Engineer: The target is ClpS, the Clp protease adapter from Paraburkholderia phymatum: MAIIPDKQDNTVLERQEQKLKPPAMFKVVLLNDDFTPMEFVVMIVQEYFNKDRETATQIMLKVHREGRGVCGVYTRDIASTKVEQVVTHARQAGHPLQCVMEEA

The starting antibody Fv is: VH: EVQLVQSGAEVKKPGESLKISCKGSGYNIEYLWIGWVRQMPGKGLEWMGLISIWDSSTEYSPSFQGQVTISADKSITTAYLQWSSLKASDTAMYYCARVAPSGYYGLLSWGQGTLVTVSS VL: DIVMTQTPLSSPVTLGQPASISCRSSQSLVDFGVLNLLSWLQQRPGQPPRLLIYEASNRFSGVPDRFSGSGAGTDFTLKISRVEAEDVGVYYCMQVLQLPLTFGGGTKVEIK

A model of the two together, with the target as the first chain:
């Protein structure tokens, strides 16, 4: 499991195993609230998750009906950036929209 | 739970000014919108307009534009409805209610009402 | 403005019998292709209105299951399956699609 931590030398085979591990992936999720307008949520999904209006509307309706909706799945750094961008935009527009990330 | 408490009943004469209040509690004021609804004696409900407590952004029903002033004081979480010169036709019950645009519920929590009587 | 037309104006009902109230809008209340943005309010004598039904058919928290809403587009119905004494009052439909919010003229439900 350890890639390089001990005083022993590494082998070519250990390097190849390290290259085969996939990165962890994260869901970016919107949460429902009573204050953020539905049209704003549709716009956010279109702008930050590259969805067309029909798909963004379905995600918004899932958030409305079920309390949460998955907007996409990304590597950790990209998911973190998406969360920050969404929350920042929502607060600038005066909305409490919550966006979180979860390991997939 | 959000509560809305309105100021008490008023008896006024035509031409007098009046300011009635609606105080909210139990809520994050950054997201509190208050609407005003009129009910004339024996009549139905009429939308007057709304205000954001946080930034005082205001939208009037066209029927009430220029007839009343809607304002807020966020330091005490209070919305106001105000007349500069009352008319007998302003005799009515006035309700405030919390507006919830995201759920499309309309009007969720209602104040108890303020009866305004204007008579000569 | 969206005009809301409510019938009947008065609905005297024998205790334990059903009541049915109709509401029509001057234009469709559908948003996002699927949401019918019509609410029903109850106003008991001497009290402020309270929300009963939202999105045409969803009961608000604490509302008894004898109240049901139905309809879509421009035509909506509120039903009380078995009227109880506490159901006396005036019922209003309200469109919440756009400002200004507009209300039906009200239906008075009373025990005969």
């Amino acid at each position: 499991m350890a890639i390089i931590p001990d005083k022993q030398d590494n082998t070519v085979l250990e390097r190849q195993e390290q290259k085969l591990k996939p990165p962890a992936m994260f869901k970016v999720v919107l949460l429902n609230d009573d204050f953020t307008p539905m049209e704003f949520v549709v716009m956010i999904v279109q702008e930050y998750f590259n969805k067309d209006r029909e798909t963004a509307t379905q995600i918004m309706l899932k958030v409305h009906r079920e309390g949460r909706g998955v907007c996409g799945v990304y590597t950790r750094d990209i998911a973190s950036t998406k969360v920050e961008q969404v929350v920042t935009h929502a607060r600038q527009a005066g909305h409490p929209l919550q966006c979180v990330m979860e390991e997939a | 739970e959000v509560q809305l408490v309105q100021s008490g009943a008023e008896v006024k004469k035509p031409g007098e000014s009046l300011k009635i209040s609606c105080k909210g509690s139990g809520y994050n004021i950054e997201y509190l919108w208050i609407g005003w609804v009129r009910q004339m004696p024996g009549k139905g409900l009429e939308w007057m307009g709304l205000i954001s407590i946080w930034d005082s952004s205001t939208e009037y029903s066209p029927s009430f534009q220029g007839q009343v002033t809607i304002s807020a004081d966020k330091s005490i979480t209070t919305a106001y409805l105000q007349w500069s010169s009352l008319k007998a036709s302003d005799t009515a019950m006035y309700y405030c209610a919390r507006v919830a645009p995201s759920g499309y519920y309309g009007l969720l929590s209602w104040g108890q009402g303020t009866l305004v009587t204007v008579s000569s | 403005d969206i005009v809301m037309t409510q019938t009947p104006l008065s609905s005297p009902v024998t205790l334990g019998q059903p009541a049915s109230i109709s509401c029509r809008s001057s234009q469709s209340l559908v948003d996002f292709g699927v949401l019918n943005l019509l609410s029903w309010l109850q106003q008991r004598p001497g009290q402020p209105p309270r929300l009963l039904i939202y999105e045409a058919s969803n009961r608000f928290s604490g509302v008894p299951d004898r109240f049901s809403g139905s309809g879509a587009g421009t035509d909506f119905t509120l039903k009380i399956s078995r009227v109880e004494a506490e159901d006396v009052g005036v019922y209003y439909c309200m469109q919440v699609l756009q400002l200004p919010l507009t209300f039906g003229g009200g239906t008075k439900v009373e025990i005969k």

Where do they meet?

Analyst: Structures and binding effects here are all computed, not measured. HC and LC mark heavy and light chain residues, numbered sequentially along each chain; unmarked residues are the target's. The HC covers loops around D34, F35 and P96, while the LC meets helices bearing M38, M60, L61 and H64. Each round builds on the best design so far, the reference.

Engineer: Does LC F32->Q confer improved recognition of the target?

Analyst: No, predicted recognition worsens. The phenylalanine lies against M38, E39, V42, T57 and M60, whereas glutamine yields no reliable pose. A polar amide probably suits this largely greasy patch poorly.

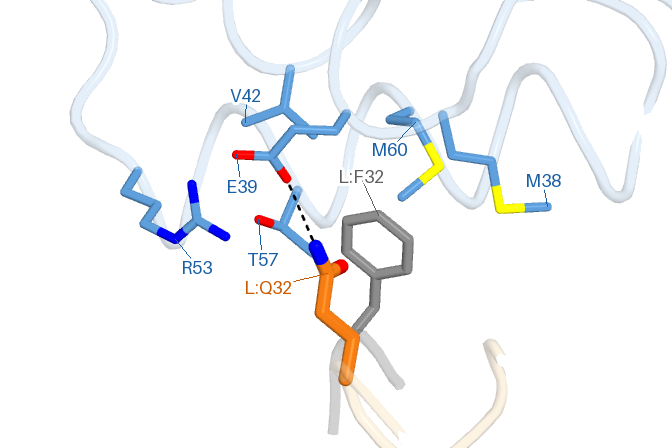
LC F32->Q, old side chain gray and new orange, with target M38, V42 and M60 in blue. These views use one predicted model apiece and draw its polar contacts as dashes; the text follows the consensus of the predictions, so the two can differ.

Engineer: What happens when the binder carries LC F32->H + LC V34->Y?

Analyst: Binding probably deteriorates. Both the phenyl ring and the valine touching L61 are replaced, and the complex becomes uncertain. Either mutation could be responsible.

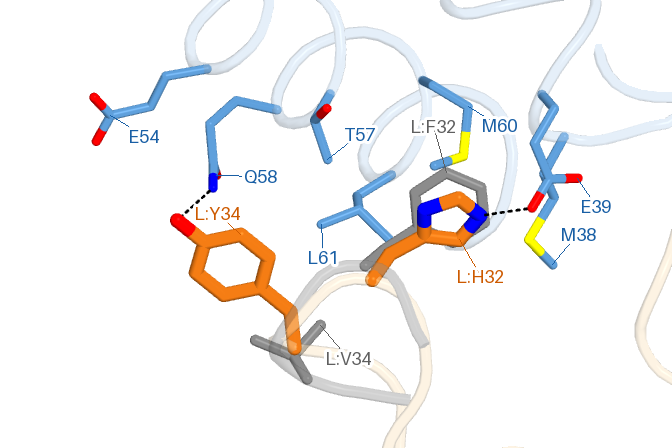
LC F32->H + LC V34->Y near target M38, M60 and L61.

Engineer: Is the interaction likely to be reinforced by HC Y31->N + LC E55->Y?

Analyst: No, likely undermined. HC Y31 rests on F35, H95 and P96, and LC E55 hydrogen-bonds to H64. With both changed, the antibody cannot be placed confidently.

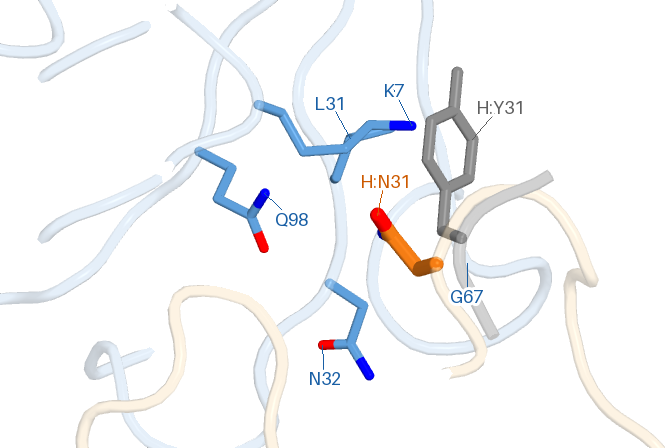
HC Y31->N near target L31, N32 and Q98, with the old binder overlaid on the new pose.

Engineer: What happens to binding in the LC E55->T variant?

Analyst: It likely goes down. No dependable pose emerges; threonine, shorter and uncharged, may be unable to keep the bond to H64.

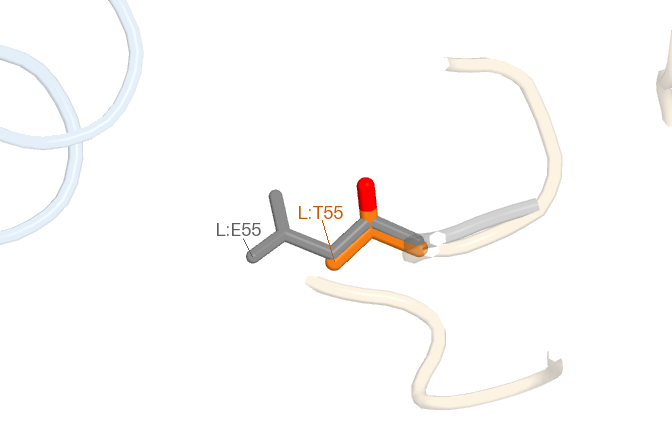
LC E55->T, with the old binder overlaid on the new pose.

Engineer: How would you classify the effect of HC S102->R on binding?

Analyst: Greatly increased, by prediction, making this the reference. Serine's hydrogen bonds to the D33 and D34 backbone give way to arginine lying against P37. HC N28 also gains F35 and P96, and HC W54 reaches G94, so the benefit may come from a broader HC fit.

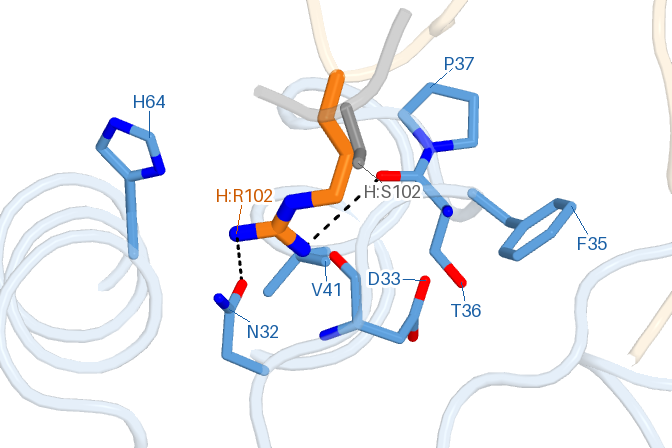
HC S102->R near target D33, F35 and P37.

Engineer: Predict the consequence of LC L37->M for target engagement.

Analyst: Probably slightly stronger engagement, and the mutation is kept. Neither side chain touches the target consistently at this stage, so contacts leave the gain unexplained.

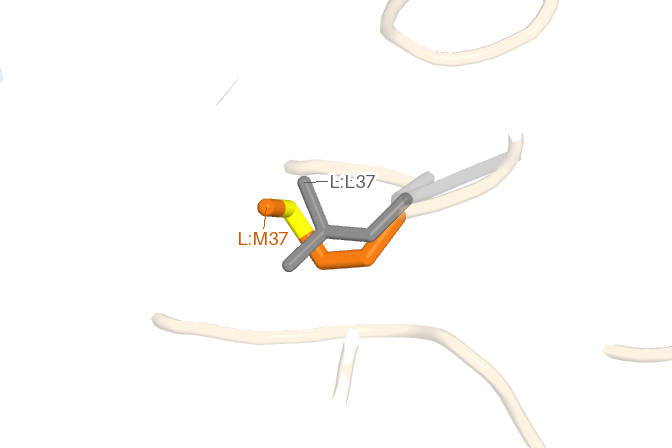
LC L37->M, with no target residue close enough to draw.

Engineer: Does HC G103->Y improve recognition?

Analyst: No, modelled recognition worsens. Glycine only grazes M38, and tyrosine reaches P37, M38 and E39. However, neighbouring HC Y104 loses M38 and trades its D33 backbone bond for a bond to N32, while HC R98 loses packing against D34. The rearrangement may cost more than the ring adds.

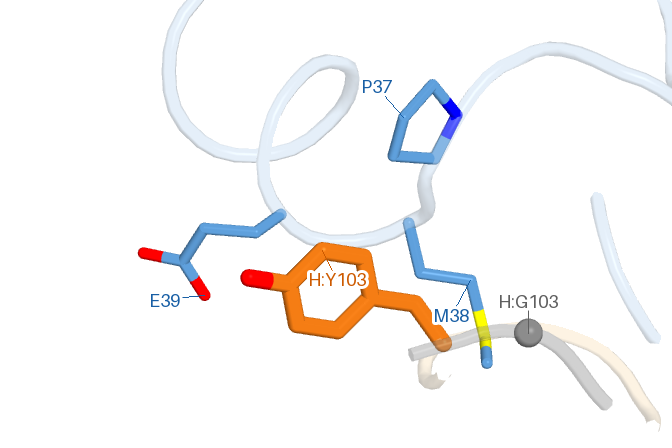
HC G103->Y beside target P37, M38 and E39.

Engineer: What happens when the binder carries HC G103->Y + HC Y104->G?

Analyst: Binding probably improves, and this becomes the reference. HC Y104 gives up its bonds to D33 and D34 and its contact with H64, but HC Y103 now settles against D34 and H64. Only the glycine differs from the previous round, suggesting it gives the new ring room or flexibility.

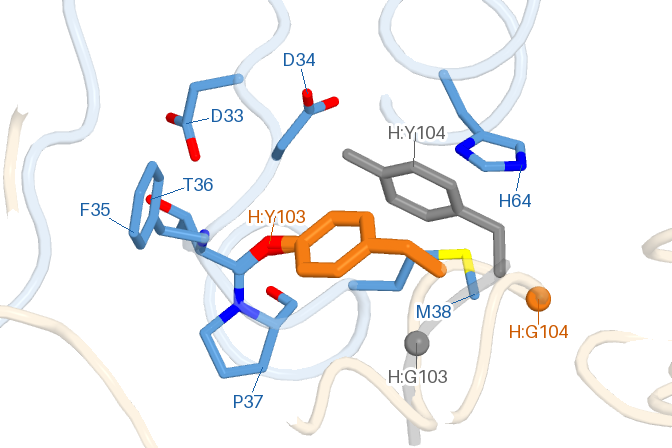
HC G103->Y + HC Y104->G near target D34, M38 and H64.

Engineer: Is the interaction likely to be reinforced by HC R98->Y + LC F32->N?

Analyst: No, likely severely undermined. HC R98 bonds to the D34 backbone and leans on F35, whereas tyrosine hardly reaches either. LC N32 keeps T57 and M60 but loses M38, E39 and V42. Both losses may matter.

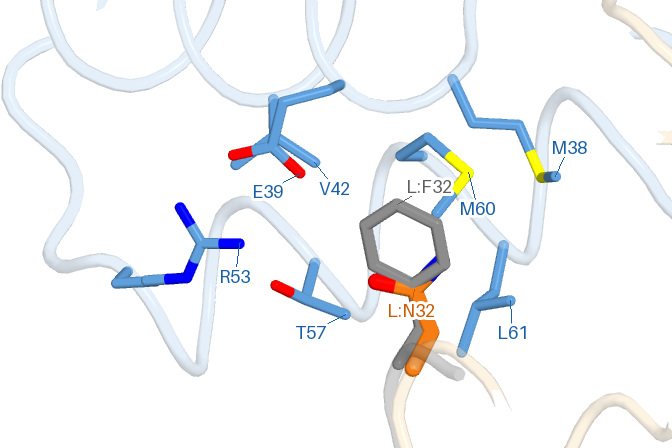
LC F32->N near target M38, T57 and M60.

Engineer: What happens to binding in the HC W54->L variant?

Analyst: It likely stays put, so the reference stands. Leucine preserves the G94 contact, suggesting a smaller hydrophobic group suffices. HC P101 picks up F35 as HC Y27 releases it.

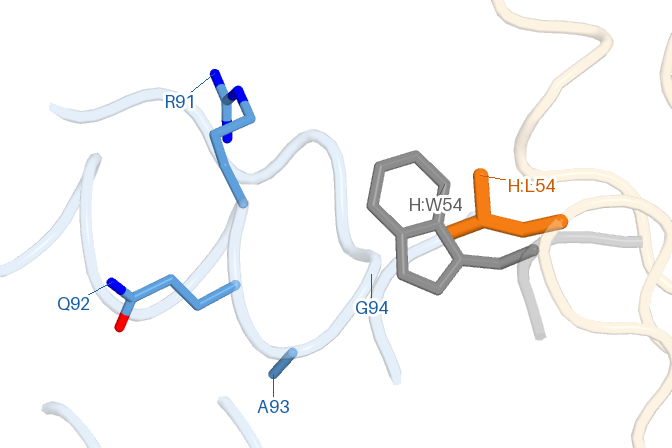
HC W54->L beside target A93 and G94.

Engineer: Classify the effect of HC W54->H + LC L35->Y on binding.

Analyst: Sharply decreased, in the prediction. The original residues touch G94 and the M38 and L61 pair, respectively, and the variant has no trustworthy pose. Tyrosine might crowd the helices, but its effect is not isolated.

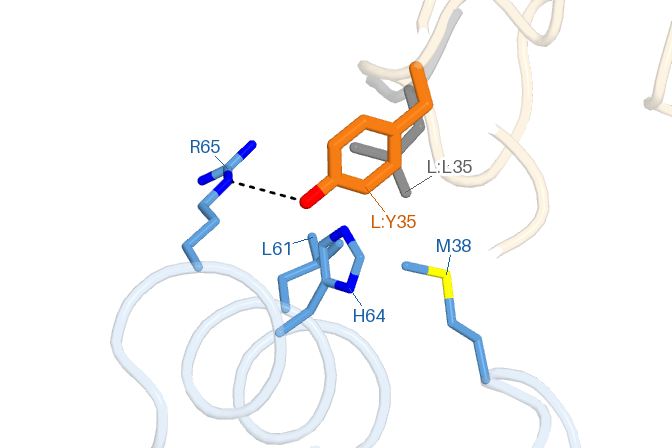
LC L35->Y near target M38, L61 and H64.

Engineer: Predict the consequence of HC W54->N for engagement.

Analyst: Probably much weaker engagement. Asparagine only brushes G94, and LC E55 loses its packing against H64. A short polar group seems unable to cover the surface as tryptophan does.

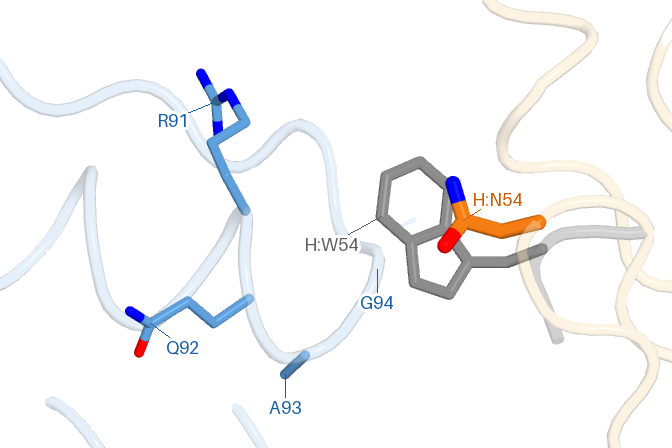
HC W54->N beside target A93 and G94.

Engineer: Does LC F32->V confer improved recognition?

Analyst: No, recognition is predicted to worsen greatly. The pose is uncertain, but valine is presumably too short to span the patch from M38 to M60. Hydrophobicity alone appears insufficient.

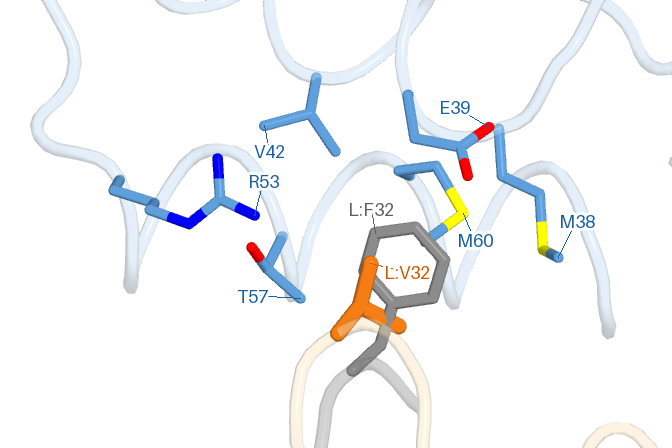
LC F32->V near target M38, V42 and M60.

Engineer: What happens when the binder carries LC M37->Y?

Analyst: Binding probably deteriorates. In the current reference, LC M37 sits against M38, which tyrosine scarcely reaches. LC F32 loses E39 and LC E55 loses packing on H64. The rigid ring may unsettle the LC, outweighing gains such as a salt bridge from HC R102 to D33.

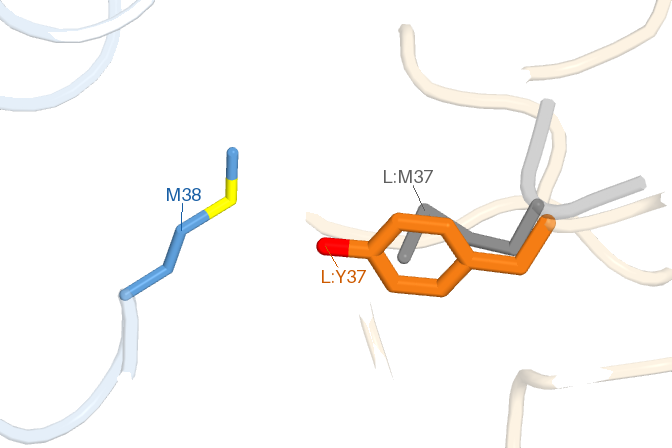
LC M37->Y beside target M38.

Engineer: Is the interaction likely to be reinforced by HC A100->N + HC G104->Y?

Analyst: No, likely left as is, and neither is kept. Alanine skims D34, while asparagine makes no lasting contact. Tyrosine reaches P37 and H95, and HC P101 gains D34, F35 and T36, yet the added contacts bring no evident benefit.

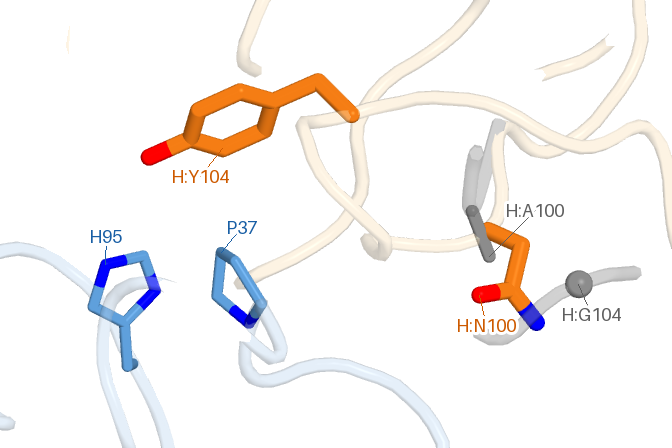
HC A100->N + HC G104->Y near target P37 and H95, with the old binder overlaid on the new pose.

Engineer: What happens to binding in the HC W54->R variant?

Analyst: It likely goes down. Arginine still meets G94 and HC P101 gains loop contacts, but LC F32 loses E39. A charged group may suit this spot less than a hydrophobic one.

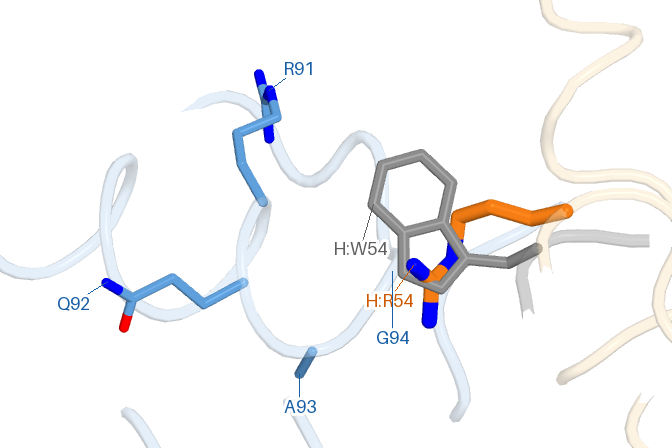
HC W54->R beside target R91 and G94.

Engineer: Classify the effect of HC W54->H alone.

Analyst: Predicted binding is decreased. Histidine retains G94 and HC R102 gains bonds to T36 and H64, but packing is lost between HC N28 and P96, HC L32 and F35, and LC E55 and H64. Polarity is again a plausible cause.

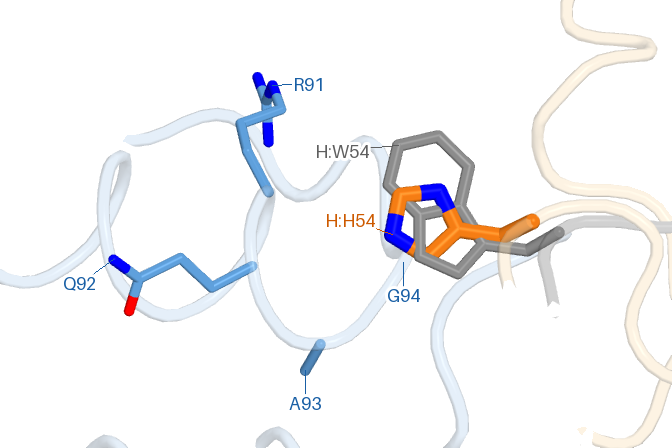
HC W54->H beside target R91 and G94.

Engineer: Predict the consequence of HC W54->L + LC F32->Y.

Analyst: Probably no change in engagement, so the reference stays. Leucine holds G94, while tyrosine keeps M38, T57 and M60, loses V42 and hydrogen-bonds to E39. Since the leucine alone is neutral, this ring also appears tolerated.

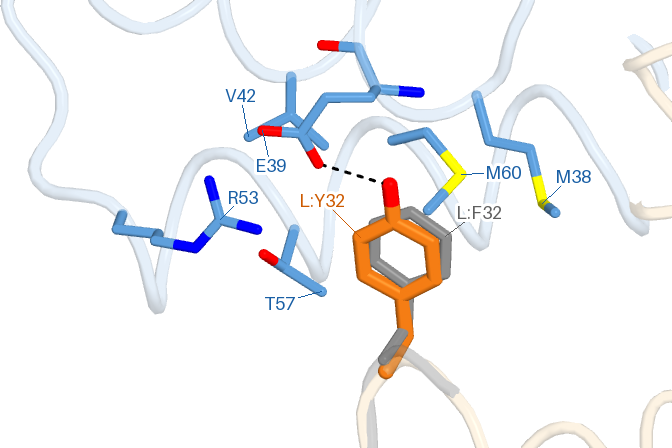
LC F32->Y near target M38, E39 and M60.

Engineer: Does HC N28->I improve recognition?

Analyst: No, predicted recognition is unaffected, and the mutation is dropped. Both side chains contact F35 and P96, so the amide seems dispensable. Nearby, F35 gains HC P101 but loses HC Y27 and HC L32.

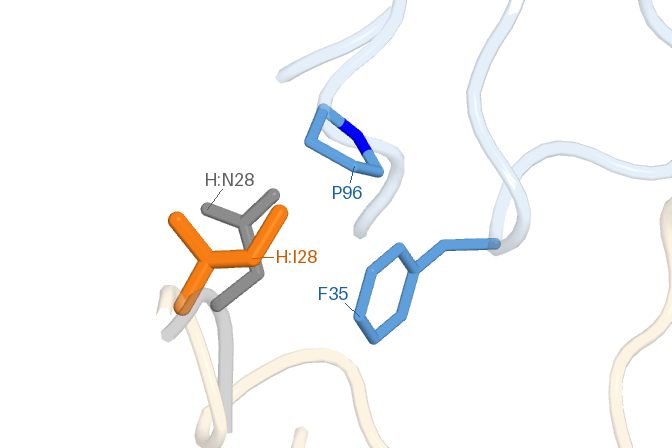
HC N28->I beside target F35 and P96.

Engineer: Which design ranks highest overall?

Analyst: The one carrying HC S102->R + HC G103->Y + HC Y104->G + LC L37->M. Its interface is confidently modelled, and its predicted binding is far better than the start's: VH: EVQLVQSGAEVKKPGESLKISCKGSGYNIEYLWIGWVRQMPGKGLEWMGLISIWDSSTEYSPSFQGQVTISADKSITTAYLQWSSLKASDTAMYYCARVAPRYGYGLLSWGQGTLVTVSS VL: DIVMTQTPLSSPVTLGQPASISCRSSQSLVDFGVLNMLSWLQQRPGQPPRLLIYEASNRFSGVPDRFSGSGAGTDFTLKISRVEAEDVGVYYCMQVLQLPLTFGGGTKVEIK

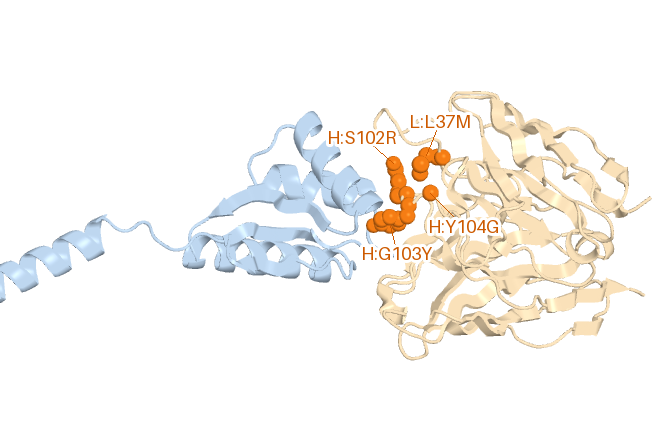
The final complex, target pale blue and binder pale orange, with side chains that differ from the start as orange spheres.

Engineer: What does this target want from a binder?

Analyst: On the helices, the predictions favor phenylalanine or tyrosine at LC 32, covering M38, T57 and M60, and glutamate at LC 55, bonding to H64. Methionine has a slight edge at LC 37. LC V34 and LC L35 supply aliphatic contacts with L61, though neither is varied alone.

On the loops, they favor arginine at HC 102, tyrosine followed by glycine at HC 103 and 104, and tryptophan or leucine at HC 54 against G94. HC Y31 covers H95 and P96 and HC R98 bonds to the D34 backbone, but their individual worth is less certain.

They disfavor small or polar replacements for the LC 32 ring, polar or charged residues at HC 54, threonine at LC 55 and tyrosine at LC 37. Extra contacts alone do not ensure better predicted binding, so judge each mutation also by what its neighbours lose.